# Nanobody replacements against Otu1

The target is the putative ubiquitin thioesterase Otu1 from Schizosaccharomyces pombe.

Target sequence: MSSLRLRLKYENQSAVETVEANATVGSFLDLVAAKFSLPRNSIALKFGFPPQDIPLVNSDVPLSTLVSSGQQILVLKNAATSFSTNEPAKPPIPNAATKPTFPPQTEISNPPAVSHQSKNTSQDPPYVSTPIGDIALRVMPDDNSCLFRALSKPLGFSPYELREIVANQVLSNPDIYSTAILGKPSIEYASWIRKETSWGGYIELSILSSHFGVEICSVDVKTGRVDSYNPQPATGQRTYIVYSGIHYDLAALAAVLWDTDVDVVLFDASDVTITPYVQQLASLLKNMHYYTDTASFSIRCTICGTGLVGEKDATAHALATGHTQFGEY

Starting nanobody, numbered sequentially along the chain: DVQLVESGGGLVQPGGSLRLSCAASGFTFSHYDVGWFRQAPGKEREFIGAISSGGSYTYYAVSEKGRFTISRDNSKNTLYLQMNSLRPEDTAVYYCAADWGVDYEWRSPTAYDYWGQGTLVTVSS

The two are predicted to dock like this:
């Protein structure tokens, strides 16, 4: 039996609720009203990343057609009045990421072409100015979950849950995820990817893209290469991650550089203009040497601790010792 | 439902040590990244450090180099902060915080959904 697990957030309160897969928008609204002691008719609900409105007028619609398990649902009570009295909450200012907007005609008349990436503030994230706003790098914590952390915001699931989704897909589809594909038996691979010390790569990107129906574009800082993971079937949405050789980060359209709650991290897959903007960001990062050159970089065997120089040295070590697990020195 | 409760604060002399605990309930603690913040009088809330959901990775503010140690015990739903070589400027209210998957603002209070009420640490002779 399938169910939806949703994180509800109202002001400074949070709750995780599991609802049946056949729950309607109306029944969910009743649950939310009871949970937070709110008048039913005062509630607005938003979901996803960036937050967008759940249509409440069609209360008989199954909730599962609008939201996915693991998403955060923002609960608002007449949003104009809820922020004036307590510690600040992060309001979801832009809710237009999947909603078509009509551009004001006056936007076109002010095209300052000057990039300010070289400003003397080391506290700003790397970014490039574009006609649609700032494309900024959102740097993930330096750990082996960085791929999953970068995808957490656009896909709406925690790194733990994304690892579980990958593991379950591998186990449920052994004909697709064979030992030839995985390099080990599917049961062993699933156990391995569940560990937060296991680094994710192209297999995980392919699985997650197909599971969510979201195209994932990985842009390599060193080479500028774009690797696209194309889902089948597709939702028509795309997200961008930035690969620096040993680390994944998220590219975002930042309406406000210091306020990530208003980032746009999902794009219309048909918008041909976004990929070039992310490639401009990658070019900036390359000039800042924001990458690891694995061919010439010192690495070590994590089994025996031997220091190695480059992939050729690692290959020779693996042939000599049988050790195939390597980390950055 | 969701609760984070800090304990172990109090008065300690300069150079002393203190161990703070944060007991979590109402959510699956082992699925969340958790961290410590502090707020000195008249100052903004300051990141101390964080630890990943499985406990394999720890992150520290540069200013806390070598004096503080973060750990967690997922079987007890508890986060710890061991503070050594305490100084008067460490006087603050200490908060634990949790988020299901911290991202690029993991040093910012805004990255965390759940917060404790705080425990006061006073470092004074």

Every structure, and every gain, loss or lack of change described here, is computed rather than measured.

## Trial 1: tyrosine 32 to glutamate, tyrosine 104 to tryptophan

The binder's Tyr32, in CDR1, has no lasting target contact. Its Tyr104, in CDR3, lies against target Arg138, Val139, Met140, Lys153 and Thr260, hydrogen bonding to Lys153, Thr260 and Asp263.

The variant ranks about level with the starting design, which remains the running best. Glu32 also finds no partner. In a shifted pose, Trp104 keeps most of the packing and reaches target Leu250 but loses the hydrogen bonds. Its larger ring may compensate for them.

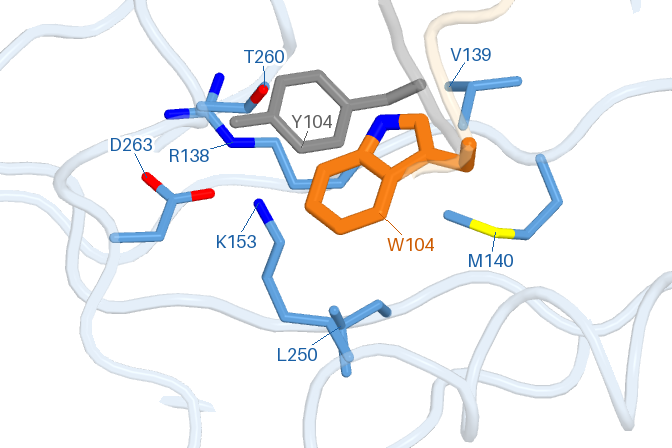
Tyrosine 104 to tryptophan, with the old side chain gray, the new one orange, and target residues including Met140, Lys153 and Leu250 blue. Only one of the repeated predictions is pictured each time, with dashes for its possible hydrogen bonds; the text counts only contacts that most of the models share.

## Trial 2: serine 52 to threonine, tyrosine 104 to aspartate

The binder's well-packed Tyr104 changes again, now alongside Ser52 in CDR2, which hydrogen bonds to target Glu196.

Predicted affinity falls sharply, and both replacements are dropped. The binder cannot be placed reliably, so its new contacts are unknown. A small, charged aspartate probably cannot replace the ring's packing, although threonine's extra methyl group could also disturb CDR2.

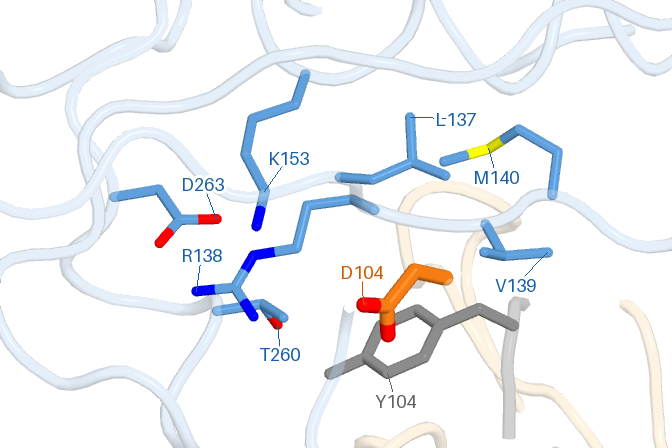
Tyrosine 104 to aspartate, shown with target Arg138, Met140, Lys153 and Asp263.

## Trial 3: valine 102 to threonine, tryptophan 106 to tyrosine

In the binder's CDR3, Val102 hydrogen bonds through its backbone to target Arg149, and Trp106 rests on target Pro141.

This pair ranks higher and becomes the running best. The binder adopts a different pose, with Thr102 against target Gly156 and Phe157 and Tyr106 still on Pro141. The loop may fit better this way, but neither replacement can be credited alone.

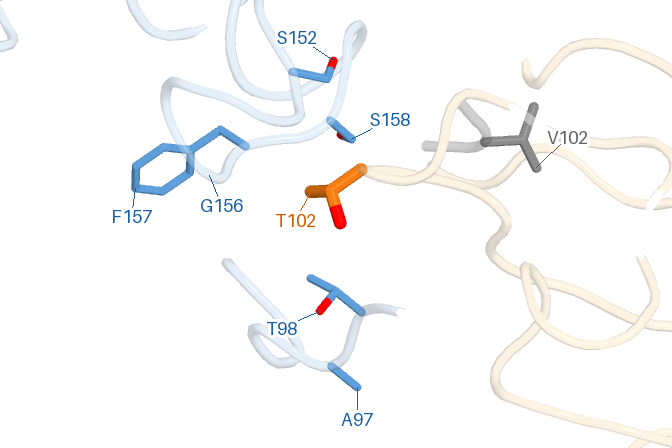
Valine 102 to threonine, shown with target Ser152, Gly156, Phe157 and Ser158.

## Trial 4: serine 53 to tyrosine

In the running best, Ser53 of CDR2 only grazes target Tyr160 and Glu196.

With tyrosine there, the modelled interaction gets stronger, and the replacement is carried forward. The pose shifts, and Tyr53 packs against both residues while hydrogen bonding to target Arg163. The likely reason is reach: the ring covers surface that serine scarcely meets and carries a hydroxyl farther out.

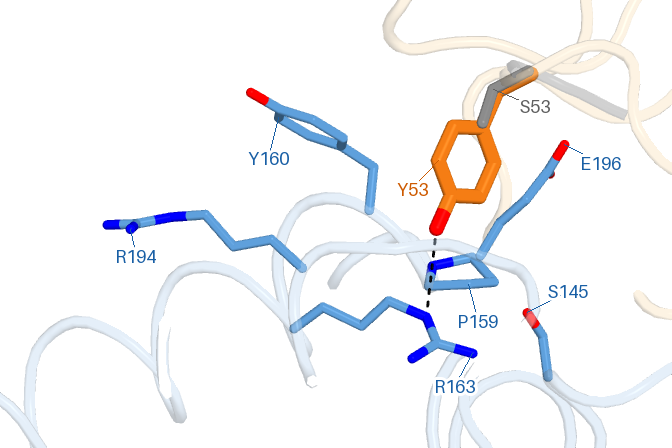
Serine 53 to tyrosine, shown with target Tyr160, Arg163 and Glu196.

## Trial 5: alanine 98 to lysine, tyrosine 106 to phenylalanine

Ala98, in the binder's CDR3, makes no persistent target contact, while Tyr106 sits on target Pro141.

The pair is predicted to be harmless but brings no gain, so the running best stands. Lys98 finds no partner, and Phe106 keeps the proline contact, suggesting that the hydroxyl is dispensable. Elsewhere, some contacts form and others disappear, including those between binder Tyr57 and target Asn144.

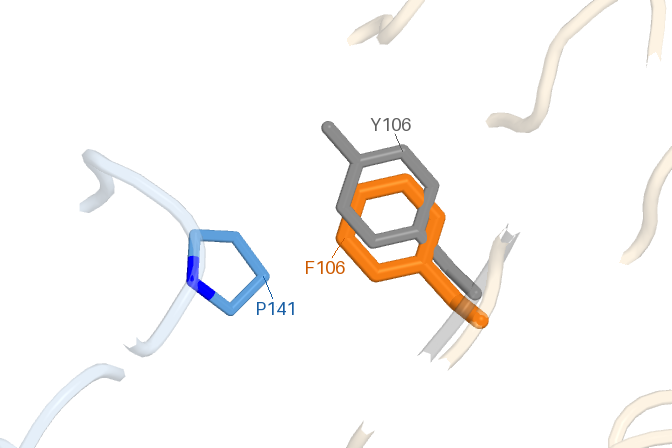
Tyrosine 106 to phenylalanine, shown with target Pro141.

## Trial 6: valine 62 to aspartate, threonine 110 to arginine

The binder's framework residue Val62 has no regular target partner. Thr110, in CDR3, hydrogen bonds to target Asp261.

Predicted affinity is essentially unchanged, and neither replacement is kept. In a shifted pose, Asp62 forms a salt bridge with target Lys119, and Arg110 pairs with target Asp259 and Asp261. Such bridges may only just repay the cost of taking charged groups out of water.

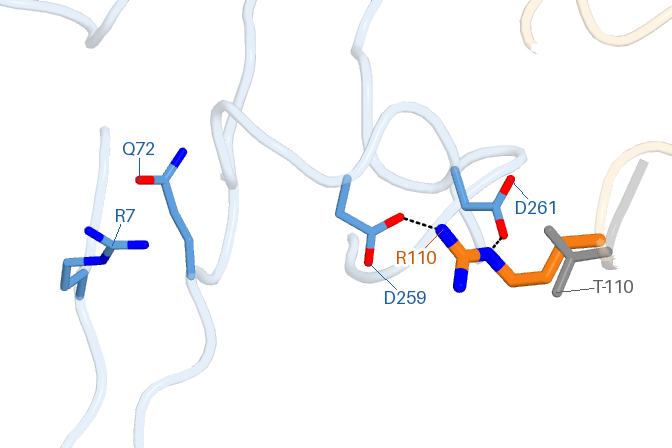
Threonine 110 to arginine, shown with target Asp259 and Asp261.

## Trial 7: tyrosine 106 to phenylalanine

This replacement alone removes the hydroxyl from binder Tyr106, whose ring lies on target Pro141.

The design scores about even with the running best, which is retained. Phe106 stays on the proline despite a shift in pose. Aromatic faces often stack well against proline, and the ring appears to be what matters here.

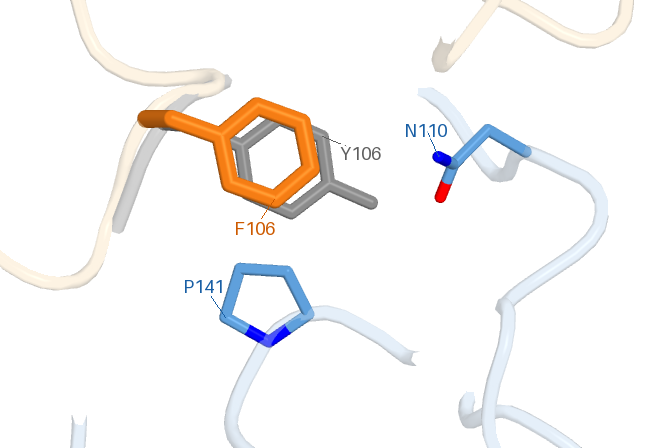
Tyrosine 106 to phenylalanine, shown with target Asn110 and Pro141.

## Trial 8: tyrosine 53 to glycine, tryptophan 100 to phenylalanine

Binder Tyr53 engages target Tyr160, Arg163 and Glu196, whereas Trp100, in CDR3, merely brushes target Ser158.

The variant ranks far lower and is discarded. The pose shifts, Gly53 retains only a faint contact with Glu196, and Phe100 brushes Ser158 as before. Losing the tyrosine's packing and hydrogen bond is the likeliest cause, though Phe100 may contribute.

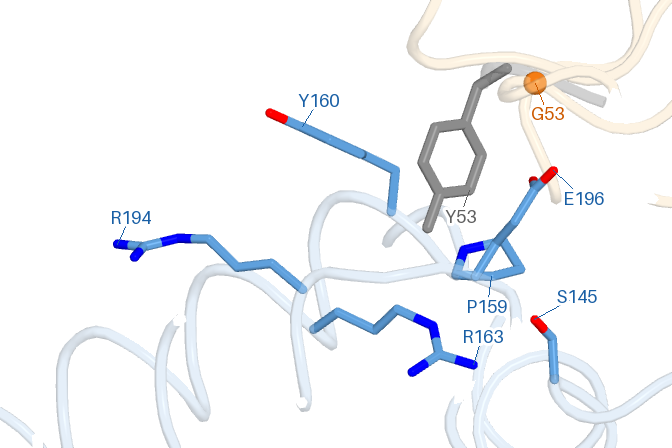
Tyrosine 53 to glycine, shown with target Tyr160, Arg163 and Glu196.

## Trial 9: valine 62 to aspartate, tryptophan 100 to arginine, aspartate 103 to serine, tyrosine 106 to phenylalanine

On the binder, Val62 lacks a target partner, Trp100 grazes target Ser158, and Tyr106 covers target Pro141. Asp103, in CDR3, sits near target Asp261, another negative charge.

The ranking hardly moves, and the running best stays. In a shifted pose, Arg100 forms a salt bridge with target Glu161 and a hydrogen bond to target Ser68. Asp62 skims target Ser109, Ser103 has no stable contact, and Phe106 remains on Pro141. Adding a bridge and removing a repulsion both look favorable, so these changes do not explain the tie, though binder Tyr59 does lose its packing against target Asp143.

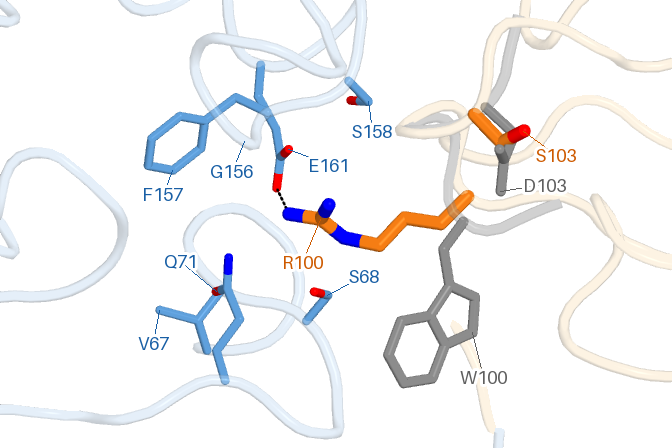
Tryptophan 100 to arginine and aspartate 103 to serine, shown with target Ser68, Ser158 and Glu161.

## Trial 10: alanine 98 to lysine, tryptophan 100 to arginine, tyrosine 106 to phenylalanine, threonine 110 to arginine

All four positions lie in the binder's CDR3. Ala98 has no target partner, Trp100 lightly touches target Ser158, Tyr106 rests on target Pro141, and Thr110 hydrogen bonds to target Asp261.

Predicted affinity rises, and all four replacements enter the running best. The pose shifts, with Arg110 packing against Asp261 and forming a salt bridge to it. Phe106 keeps Pro141, while Lys98 and Arg100 make no lasting contact. Added positive charge may suit the acidic target loop around Asp261. However, each replacement has already appeared in a neutral trial, so the gain can be assigned only to the combination.

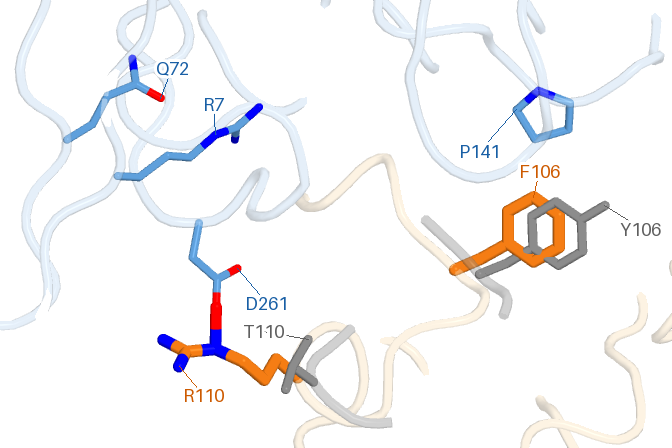
Threonine 110 to arginine and tyrosine 106 to phenylalanine, shown with target Pro141 and Asp261.

## Trial 11: lysine 98 to alanine, arginine 100 to phenylalanine, aspartate 103 to serine

Binder Lys98 and Arg100 have no consistent target contacts, and Asp103 still lies near target Asp261.

This design scores below the running best and is set aside. The pose shifts, Phe100 meets target Ile108, and neither Ala98 nor Ser103 finds a partner. Binder Thr102 loses its packing against target Phe157, hinting that the replaced residues help position CDR3.

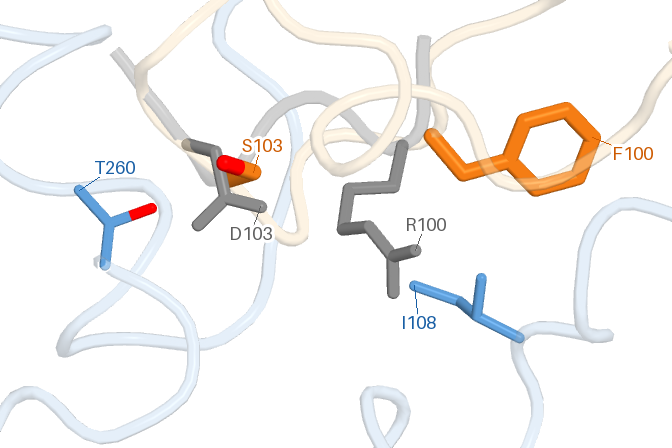
Arginine 100 to phenylalanine and aspartate 103 to serine, shown with target Ile108 and Thr260.

## Trial 12: glycine 101 to glutamine, threonine 102 to glutamate, arginine 110 to lysine

In the binder's CDR3, Gly101 skims target Ser152, Phe157, Ser158 and Pro159. Thr102 lies against target Gly156 and Phe157, and Arg110 pairs with target Asp261.

The modelled interaction gets weaker, so the running best is unchanged. Gln101 packs against Ser158, Glu102 only grazes target Lys153 and Gly156, and Lys110 bridges to target Asp259 instead. Longer side chains at 101 and 102 may fit this close approach poorly, but their effects cannot be separated from the lysine's.

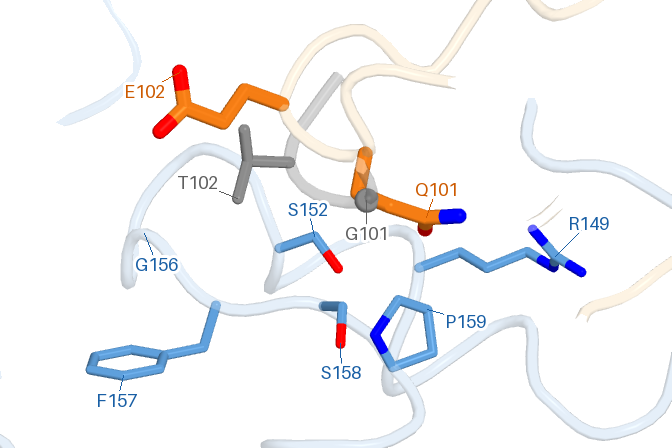
Glycine 101 to glutamine and threonine 102 to glutamate, shown with target Gly156, Phe157 and Ser158.

## Trial 13: glycine 55 to tyrosine

Gly55, in the binder's CDR2, hydrogen bonds through its backbone to target Glu196.

The replacement is predicted to be harmful and is not kept. Tyr55 preserves the backbone bond, but binder Tyr53 loses its hydrogen bond to target Arg163, and binder Tyr57 loses contact with target Asn144. Glycine permits backbone angles that other residues resist, so it probably lets this loop hold its neighbors in place.

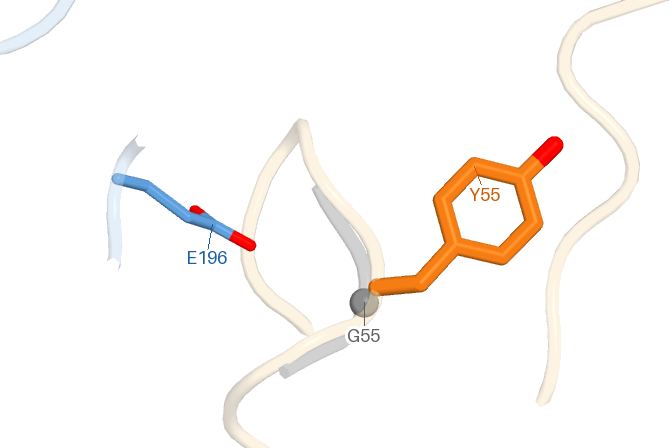
Glycine 55 to tyrosine, shown with target Glu196.

## Trial 14: arginine 100 to phenylalanine, aspartate 103 to serine

Binder Arg100 has no steady partner, and Asp103 is close to target Asp261. This time binder Lys98 stays in place.

The variant ranks lower, leaving the running best as it is. The pose shifts and neither new residue holds a target contact, so contacts do not explain the drop. Ser103 is tolerated alongside Arg100 in trial 9, which casts suspicion on Phe100 without isolating it.

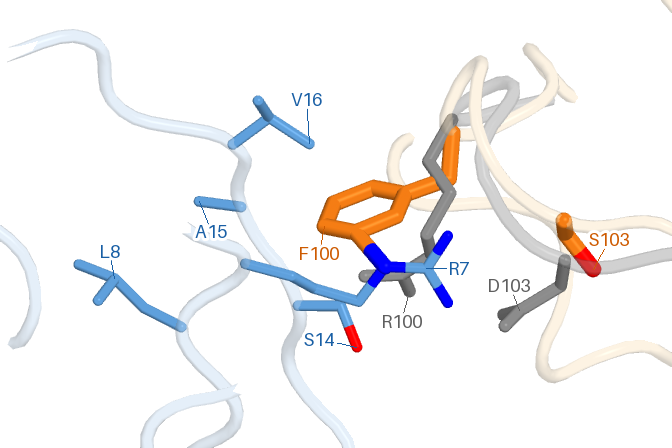
Arginine 100 to phenylalanine and aspartate 103 to serine, shown with target Arg7, Leu8 and Val16.

## The final design

The overall best comes from trial 10 and ranks far higher than the start. It carries serine 53 to tyrosine, alanine 98 to lysine, tryptophan 100 to arginine, valine 102 to threonine, tryptophan 106 to phenylalanine and threonine 110 to arginine. Its interface is predicted with confidence.

Final sequence: DVQLVESGGGLVQPGGSLRLSCAASGFTFSHYDVGWFRQAPGKEREFIGAISYGGSYTYYAVSEKGRFTISRDNSKNTLYLQMNSLRPEDTAVYYCAKDRGTDYEFRSPRAYDYWGQGTLVTVSS

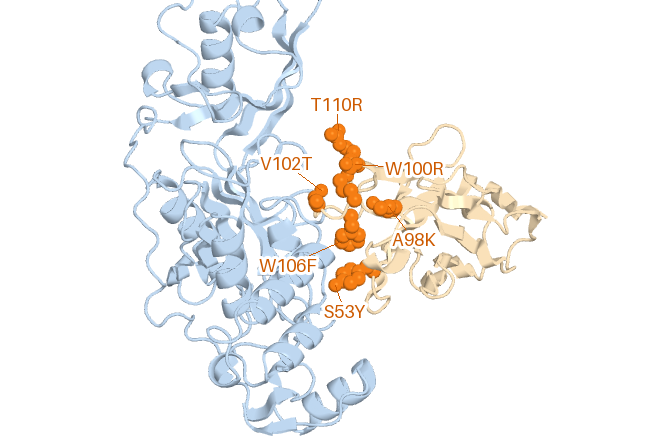
The whole final complex, with the target pale blue, the binder pale orange, and side chains that differ from the start as orange spheres.

## What this target wants from a binder

The predictions favor a CDR2 that surrounds target Glu196 with hydrogen bonds from Ser52, Gly54, Gly55 and Ser56, while Tyr53 reaches target Tyr160 and Arg163. Binder Tyr57 and Tyr59 cover the target loop around Asp143, His31 meets target Tyr160, and Asp33 pairs with target Arg149, although no trial varies these four.

In CDR3, they favor a large aromatic at 104 against target Met140 and Lys153, tyrosine or phenylalanine at 106 on target Pro141, and a compact threonine at 102 beside target Gly156 and Phe157. Arginine at 110, facing target Asp261, is favored in combination with binder Lys98, Arg100 and Phe106.

They argue against bulk at binder position 55 and, less certainly because these replacements come in groups, against glycine at 53, phenylalanine at 100, long side chains at 101 and 102, and aspartate at 104. Extra salt bridges alone do not reliably raise predicted affinity.